An aspartate on an exposed loop was the most distinctive residue of this site, offering a negative charge beside a run of beta strand. It belonged to a DUF3127 domain-containing protein from Bacteroidota, and the binder was a nanobody.

Target sequence: MEVTGKIAHILPTVEGQGKNGPWKKQQVVVEYGDKYPKMACFTLWGDLILEDEGLAGETVEVSFDLESRENNGRWFTDAKAWKFKVL

Starting nanobody: QVQLQESGGGLVQAGGSLRLSCAASERIGHLLAMGWFRQGPGKEREFAAAIIWSNGNLYYADSVKGRFTISRDNDKNTVYLQMNSLKPDDTAVYYCAAANYVYSSSQTSPEDYEYWGQGTQVTVSS

Computed backbone of the complex, before any changes:
Amino acid sequence: MEVTGKIAHILPTVEGQGKNGPWKKQQVVVEYGDKYPKMACFTLWGDLILEDEGLAGETVEVSFDLESRENNGRWFTDAKAWKFKVL
Amino acid sequence: QVQLQESGGGLVQAGGSLRLSCAASERIGHLLAMGWFRQGPGKEREFAAAIIWSNGNLYYADSVKGRFTISRDNDKNTVYLQMNSLKPDDTAVYYCAAANYVYSSSQTSPEDYEYWGQGTQVTVSS
Repeated sequence: MEVTGKIAHILPTVEGQGKNGPWKKQQVVVEYGDKYPKMACFTLWGDLILEDEGLAGETVEVSFDLESRENNGRWFTDAKAWKFKVL
Repeated sequence: QVQLQESGGGLVQAGGSLRLSCAASERIGHLLAMGWFRQGPGKEREFAAAIIWSNGNLYYADSVKGRFTISRDNDKNTVYLQMNSLKPDDTAVYYCAAANYVYSSSQTSPEDYEYWGQGTQVTVSS
């Protein structure tokens, strides 16, 4: 799945410890759509992590998968990016 | 259109050093990955080194680890490959590559790059 839009927010990197060692992730919010723009929040891992704040406002294409998890009968969906392209 | 131009190749004796440069013609700020590949006589083009511009992550092929260093100069739109302790097996045409995209996994295949330089010959004599 792909979304094309402008980077609206580049959130701070979050770190932690998992079963497979340390992990690092970041959320990026993309504004997309025509007349009624929408915000999509993508989770970035590994080489996708952006540390150059000069990319805010750039038009990008984000390739992602949807991954959902249940907690106490409620479902939460993550948009996990696997490719990031600056247009 | 991004155009890449390599320089710094030449003939060097085994154990010697060379520094390759790759200048981008435009707007390196849109490039998210840059790398060096090499192709020896009768061989396929193989990965040597890469830098992920957006976070500074560095990658090296096992065959060059500890001997080659990739670096960048953001002000000059230039990527460098410092090659030390050169061996005859390092003889190849060295190509600079770039992409305006990154994958979540390592970007070490030629198919992962869109822009290519013309190459610079490195010859290491015994």

All structures and binding changes here were computed predictions, untested in the lab. Numbering ran sequentially along each chain, without an antibody scheme.

At the start, the binder's CDR2 gathered around that aspartate, target Asp47. CDR3 paired with the target's strand from Trp82 to Val86, and CDR1 touched its end. Each variant changed binder residues in the incumbent, the best design so far.

## Variant 1: positions 55 and 102

The binder bearing Asn55 to Tyr and Val102 to Glu was predicted to engage the target far less tightly than the incumbent. In CDR2, Asn55 had hydrogen-bonded to the target's backbone at Asp47 and Ile49. In CDR3, Val102 had rested against target Leu48. No reliable pose emerged, but a bulky ring in a tight loop and a charge beside leucine were both plausible liabilities.

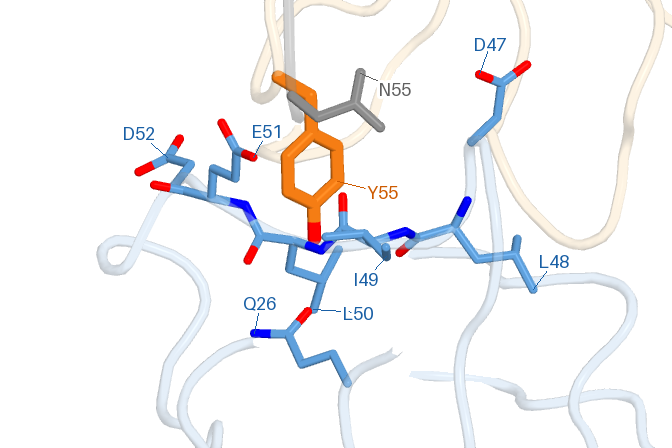
Asn55 to Tyr laid onto the earlier pose near target Asp47, Ile49 and Glu51, with the old side chain gray, the new one orange and target residues blue. The close-ups each come from a single predicted structure, whose polar contacts are dashed; the discussion ignores those that don't recur across predictions.

## Variant 2: positions 100 and 103

CDR3 was changed by Asn100 to Ala and Tyr103 to Val, with no net effect on predicted binding. Ala100 kept the backbone pairing with target Val86 but lost asparagine's additional bond and its contact with target Lys85. Val103 retained target Lys83 and released Trp82. New interactions, including a salt bridge from binder Glu114 to target Lys85, may have compensated. The incumbent stayed.

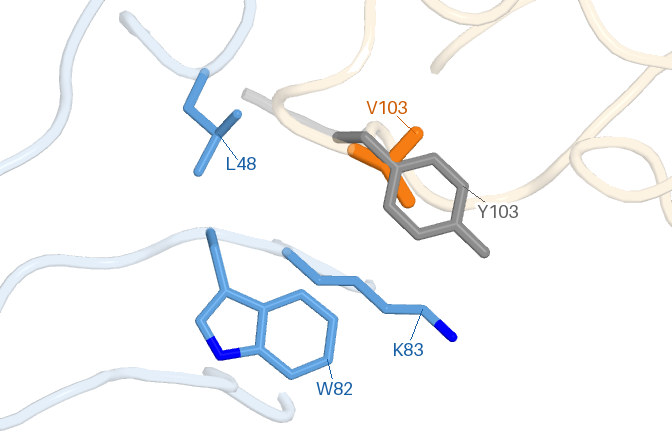
Tyr103 to Val beside target Trp82 and Lys83.

## Variant 3: positions 103 and 107

With Tyr103 to Leu and Gln107 to Arg in CDR3, predicted association was favored over the incumbent. Gln107 had made no steady contact, whereas the long, positive arginine formed a salt bridge with target Asp47. Leu103 kept target Lys83 and let go of Trp82, as valine had. That made the salt bridge the likelier explanation, though it was not isolated. Both changes were carried forward.

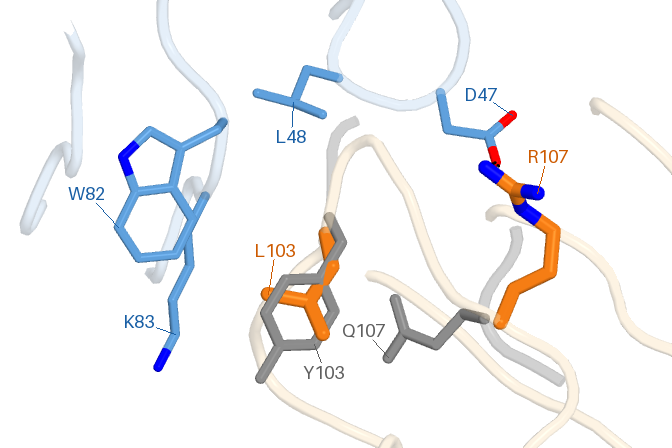
Tyr103 to Leu and Gln107 to Arg with target Asp47, Trp82 and Lys83.

## Variant 4: positions 53 and 54

When Trp53 to Leu and Ser54 to Thr were made in CDR2, predicted recognition improved. Thr54 preserved serine's contact with target Leu50 and its backbone bonds to Glu51 and Asp52, and added a hydrogen bond to the target's Ile49 backbone. Its methyl branch may have helped orient the hydroxyl. Leu53 only grazed target Asp52, replacing a tryptophan without a lasting contact. This became the incumbent.

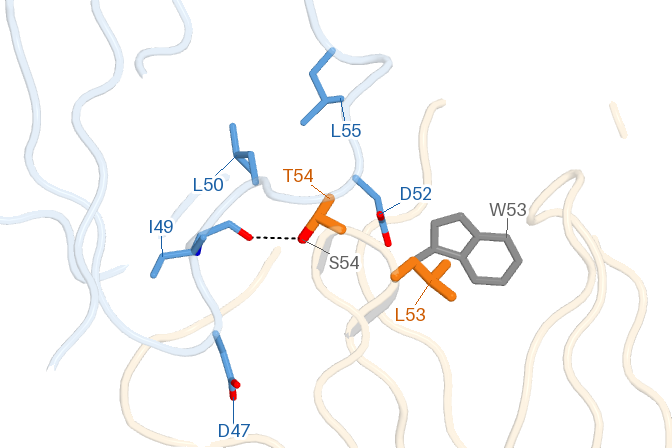
Trp53 to Leu and Ser54 to Thr near target Ile49, Leu50 and Asp52.

## Variant 5: positions 55 and 59

Introducing Asn55 to Ser and Tyr59 to Glu lowered predicted binding. Asn55 had by now bonded to the target backbone at Gly46, Asp47 and Ile49, and the shorter serine held only a backbone pairing with Ile49. Tyr59, also in CDR2, had hydrogen-bonded to target Asp47. Glutamate lost that contact, perhaps repelled by the like charge. Neither change was kept.

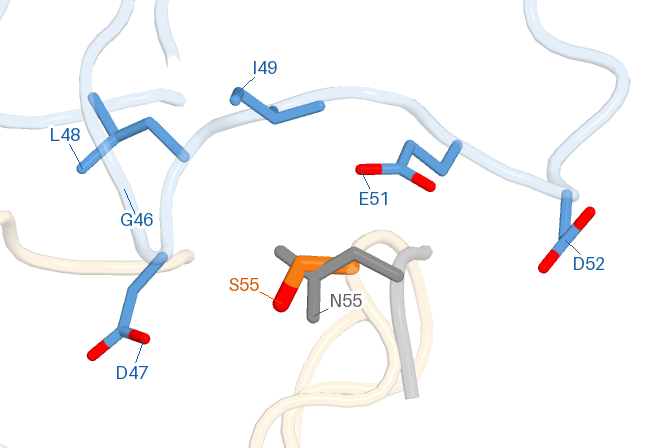
Asn55 to Ser beside target Gly46, Asp47 and Ile49.

## Variant 6: positions 32 and 102

The Leu32 to Phe and Val102 to Ile variant was predicted to bind far worse and was dropped. In CDR1, Leu32 had nestled against target Phe84 and Val86, while Val102 had touched target Asp47 and Leu48. Both replacements were hydrophobic but larger, which suggested crowding, although no dependable pose was available to show it.

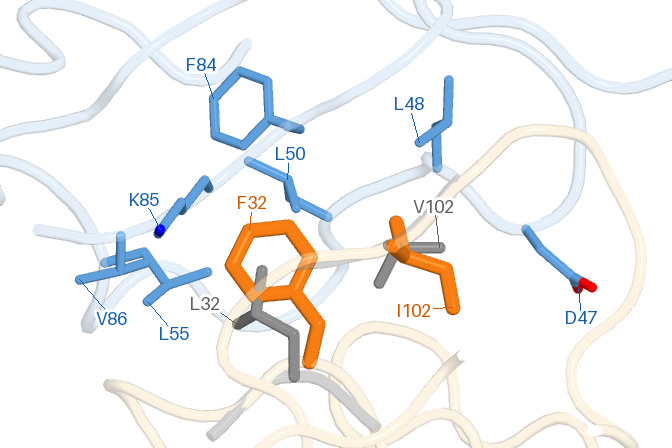
Leu32 to Phe and Val102 to Ile near target Leu48, Phe84 and Val86.

## Variant 7: positions 55 and 104

With Asn55 to Lys and Ser104 to Asn, the binder was expected to hold the target far less tightly. Lys55 gave up asparagine's backbone bonds and brought a positive charge close to target Lys24. In CDR3, Asn104 stayed paired with the backbone of target Trp82 but lacked serine's extra bond to it. The incumbent stood.

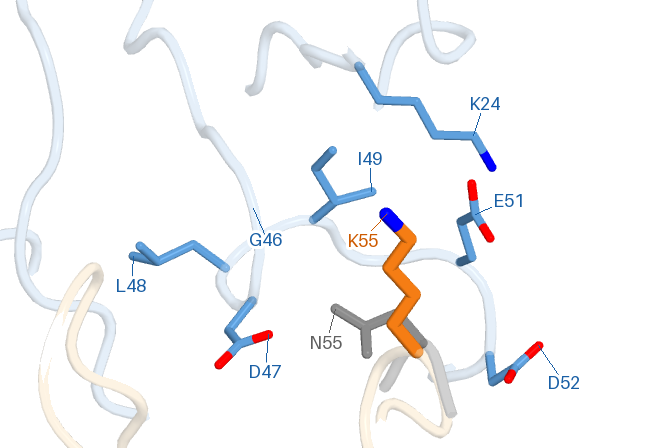
Asn55 to Lys near target Lys24, Asp47 and Ile49.

## Variant 8: positions 32 and 55

Leu32 to Tyr and Asn55 to Val brought a large impairment in computed binding, and were discarded. Tyr32 touched target Val86 but no longer Phe84. Val55 lay against the target's Asp47 loop with no polar side chain to bond to it. Neighboring binder Thr54 also lost its hold on target Leu50 and Glu51, suggesting that the disturbance spread.

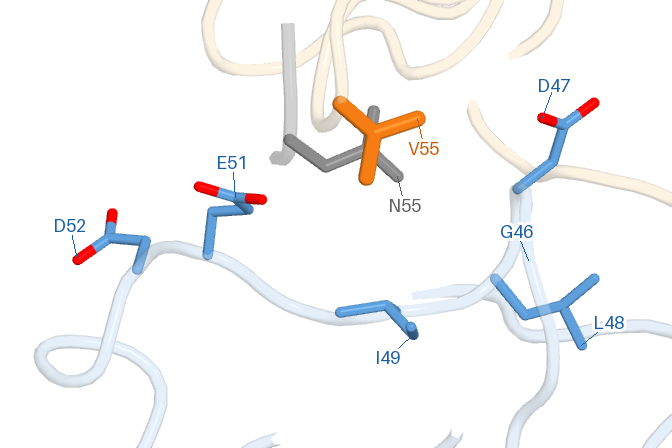
Asn55 to Val beside target Asp47, Ile49 and Glu51.

## Variant 9: positions 56 and 101

For the binder carrying Gly56 to Arg and Tyr101 to Phe, modelled association was more favorable than the incumbent's. In CDR2, Arg56 settled against target Asp52, which glycine had only brushed. The opposite charges may have helped, though no salt bridge appeared. In CDR3, Phe101 lay against target Lys83 and Lys85 as tyrosine had, so the hydroxyl seemed dispensable. The pair joined the incumbent.

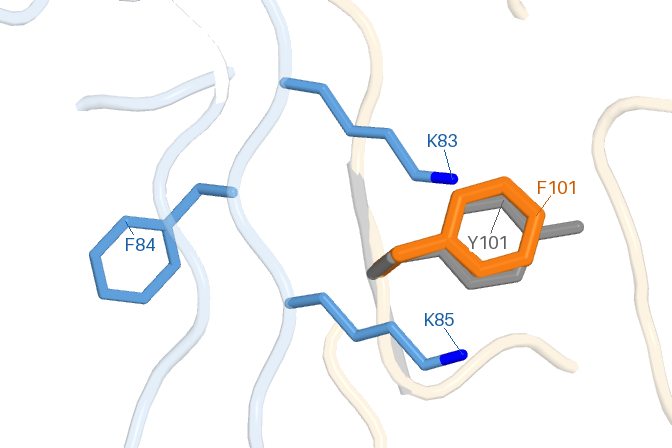
Tyr101 to Phe beside target Lys83 and Lys85.

## Variant 10: positions 53 and 104

With Leu53 to Phe and Ser104 to Tyr, predicted recognition deteriorated. Phe53 lost leucine's faint contacts. Tyr104 reached target Trp45 but surrendered serine's extra bond to Trp82. Binder Asn55 also traded its bonds to the target's Asp47 and Ile49 backbone for one to the Asp47 side chain, a shift that may have outweighed the added packing. Both changes were set aside.

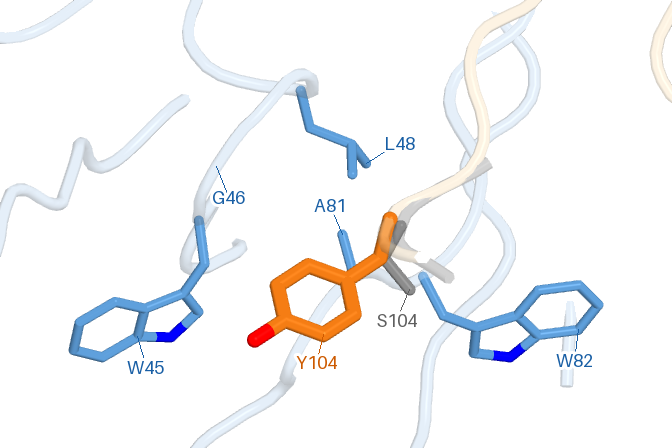
Ser104 to Tyr near target Trp45 and Trp82.

## Variant 11: positions 56 and 104

Introducing Arg56 to Asn and Ser104 to Leu left predicted binding intact, and the incumbent remained. Asn56 hydrogen-bonded to target Asp52, so a positive charge seemed unnecessary there. Leu104 lost serine's extra bond but fitted against target Trp45, Leu48 and Trp82, perhaps repaying the loss with hydrophobic contact.

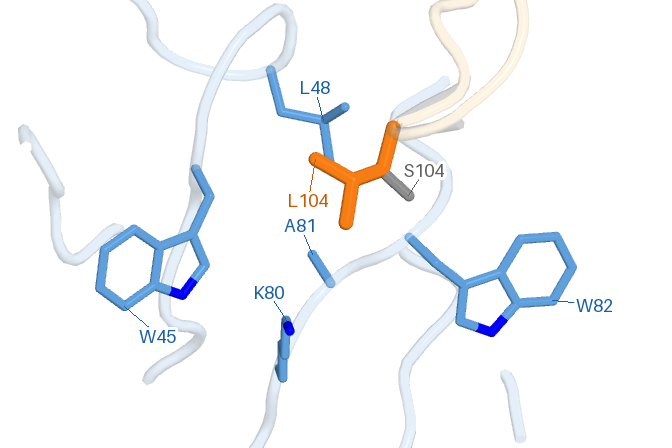
Ser104 to Leu among target Trp45, Leu48 and Trp82.

## Variant 12: positions 55 and 104

The Asn55 to Ser and Ser104 to Lys variant was computed to bind far worse and was dropped. Ser55 again failed to reproduce asparagine's bonds, and binder Thr54 and Arg56 lost contacts with target Asp52. Lys104 gave up serine's extra bond to target Trp82 without gaining leucine's packing.

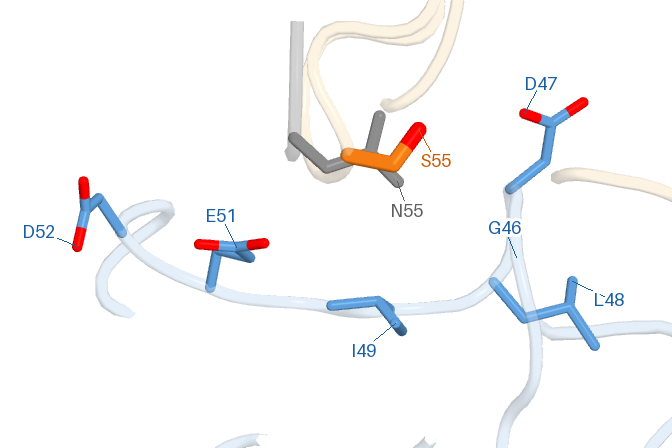
Asn55 to Ser near target Gly46, Asp47 and Ile49.

## Variant 13: positions 59 and 107

The binder bearing Tyr59 to Asn and Arg107 to Met was predicted to engage less tightly, and was not retained. Both the tyrosine's hydrogen bond and the arginine's salt bridge to target Asp47 vanished. Asparagine was probably too short to reach, and methionine had no charge to offer.

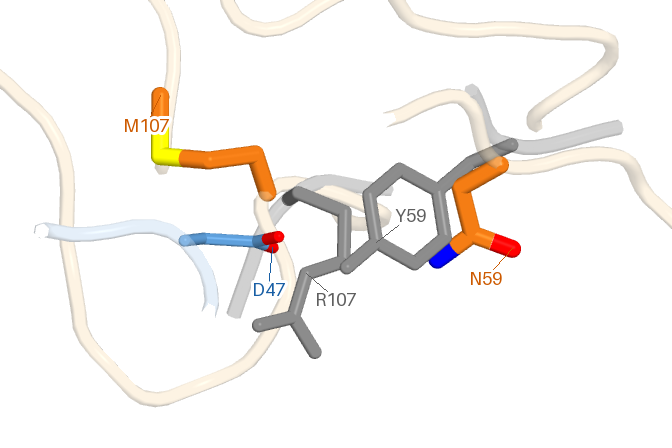
Tyr59 to Asn and Arg107 to Met with target Asp47.

## Variant 14: positions 54 and 103

Thr54 to Tyr and Leu103 to His greatly impaired predicted binding, leaving the incumbent in place. Tyr54 spread across the target from Asp47 to Leu50 but lost threonine's backbone pairing with Glu51 and Asp52, suggesting that the ring displaced the loop. His103 kept target Lys83 but not Trp82, which Leu103 touched in the current incumbent.

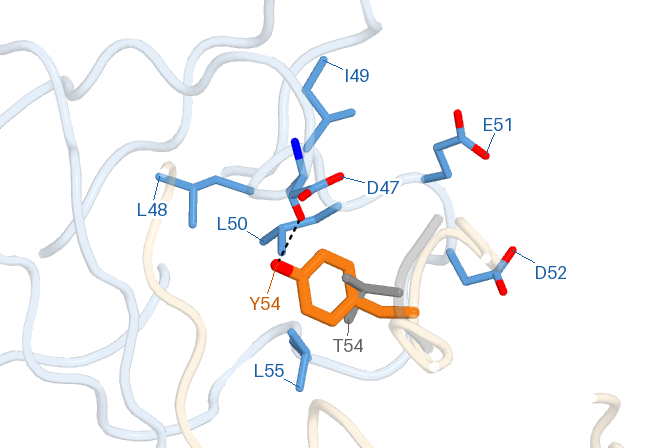
Thr54 to Tyr along the target loop from Asp47 to Asp52.

## Variant 15: positions 53 and 101

With Leu53 to Tyr and Phe101 to Met, predicted association was strongly disfavored, and neither change was kept. Tyr53 skimmed target Asp52 and Glu53 much as leucine had. Met101 touched target Lys85 but lost Lys83, so a flat ring may have spanned the two lysines better. These modest contact changes did not fully explain so large a drop.

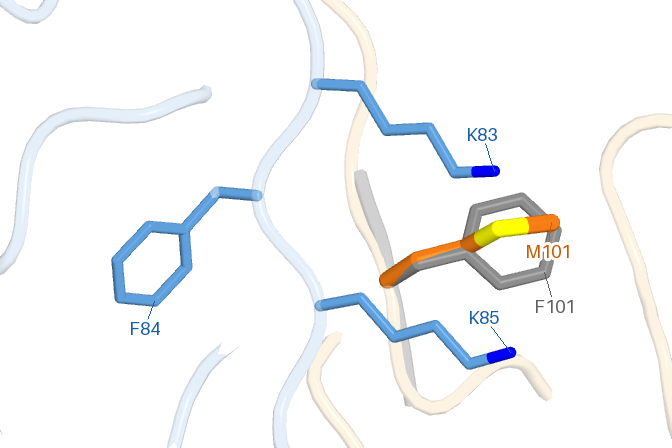
Phe101 to Met beside target Lys83 and Lys85.

## Variant 16: positions 32 and 57

When Leu32 to Arg and Asn57 to Thr were made, modelled recognition deteriorated sharply, and the incumbent stayed. No trustworthy pose was found. Arginine presumably suited target Phe84 and Val86 poorly, and threonine may have missed the hydrogen bond that Asn57, in CDR2, had made to target Asp47.

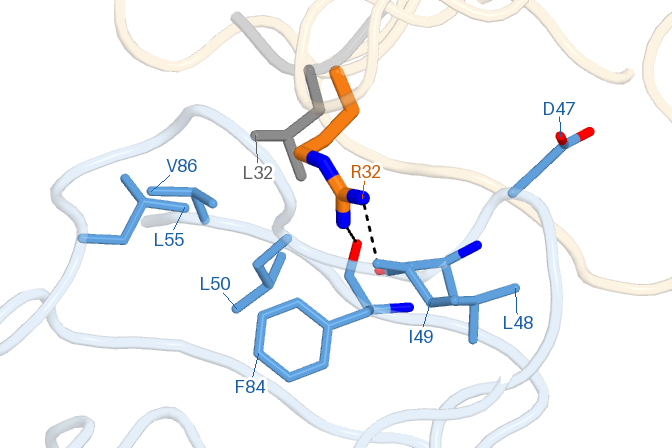
Leu32 to Arg near target Phe84 and Val86.

## Variant 17: positions 52 and 53

Introducing Ile52 to Arg and Leu53 to Phe left expected binding about the same. In CDR2, Arg52 replaced simple packing against target Asp47 with a salt bridge and a bond to its backbone, while Phe53 remained peripheral. However, binder Thr54 and Asn55 lost their bonds to target Ile49, and Asn55 also lost Gly46, apparently cancelling the gain. The incumbent was retained.

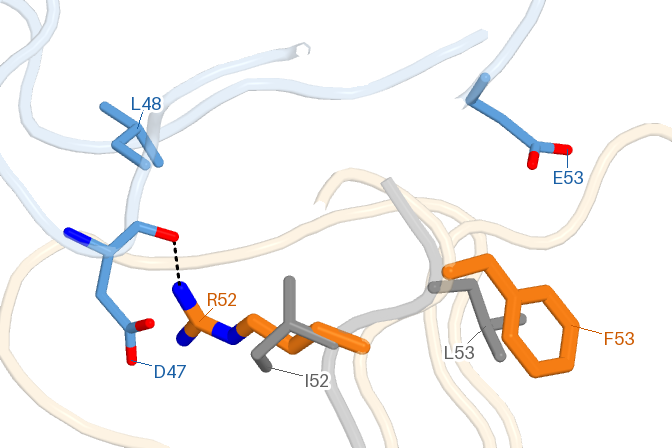
Ile52 to Arg and Leu53 to Phe near target Asp47 and Glu53.

## Variant 18: positions 32 and 104

The Leu32 to Met and Ser104 to Tyr variant was predicted to bind far worse and was dropped. Met32 kept leucine's partners, target Phe84 and Val86. Tyr104 again exchanged serine's extra bond for contact with target Trp45. The contacts alone did not account for the size of the loss.

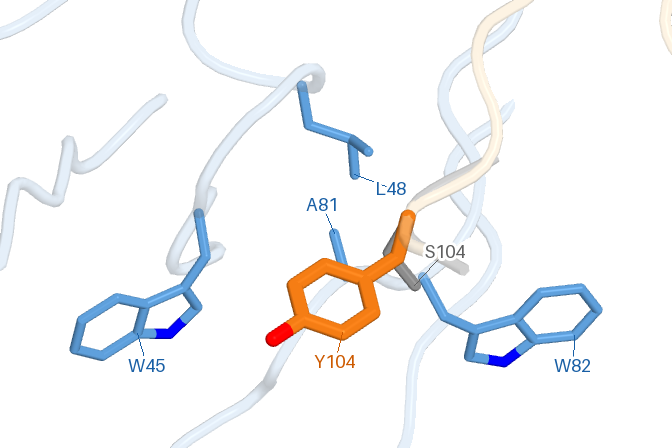
Ser104 to Tyr beside target Trp45, Leu48 and Trp82.

## Variant 19: positions 32 and 102

With Leu32 to Phe and Val102 to Tyr, the binder was predicted to engage far less tightly, so the incumbent stood. The complex could not be placed with confidence. Two rings probably overfilled the space that leucine and valine had occupied near target Leu48, Phe84 and Val86.

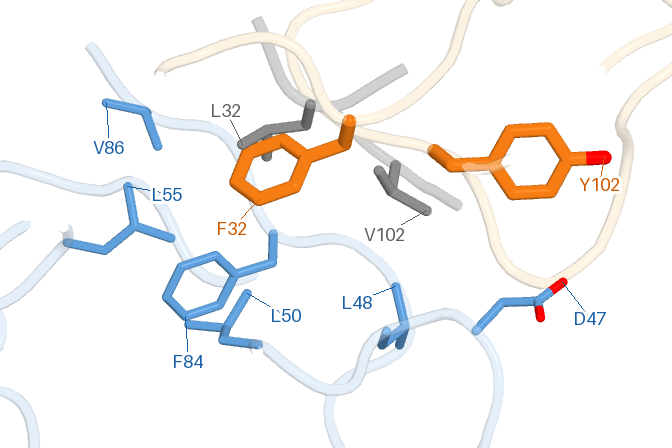
Leu32 to Phe and Val102 to Tyr near target Leu48, Phe84 and Val86.

## What the predictions favored

The best design was variant 9, with a confidently modelled interface and far better predicted binding than the start. It carried Trp53 to Leu, Ser54 to Thr, Gly56 to Arg, Tyr101 to Phe, Tyr103 to Leu and Gln107 to Arg.

Final nanobody: QVQLQESGGGLVQAGGSLRLSCAASERIGHLLAMGWFRQGPGKEREFAAAIILTNRNLYYADSVKGRFTISRDNDKNTVYLQMNSLKPDDTAVYYCAAANFVLSSSRTSPEDYEYWGQGTQVTVSS

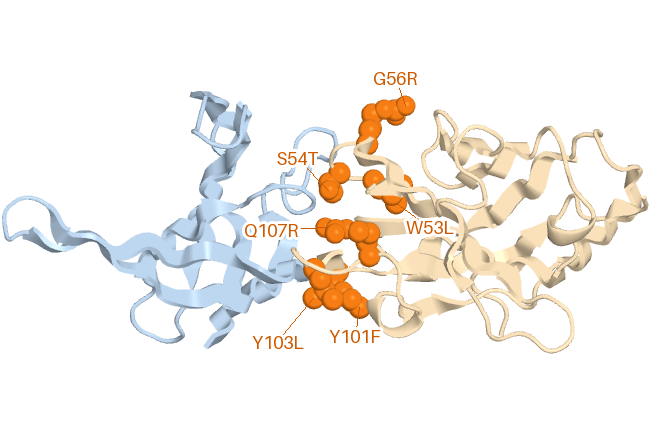
The final complex, with the target pale blue, the binder pale orange and side chains that differ from the start as orange spheres.

Because changes came in pairs, each positional preference remained an inference. Around target Asp47, the predictions favored hydrogen bonds from binder Asn57 and Tyr59 and a salt bridge from Arg107. The loop's backbone was best served by compact polar side chains, binder Thr54 and Asn55, and every variant replacing Asn55 lost ground. Binder position 56 accepted arginine or asparagine facing target Asp52.

Along the target's strand, the predictions favored backbone pairing through binder positions 100, 102 and 104, a ring at 101 across target Lys83 and Lys85, and leucine at 103. Serine or leucine suited 104, whereas asparagine, lysine and tyrosine appeared only in poorer variants. Binder Leu32 and Val102 supplied closely fitted hydrophobic contact and were best left alone. The main things to avoid were extra bulk or charge at those two positions, a ring at 54, an acid facing target Asp47, and new contacts bought at the cost of existing backbone bonds.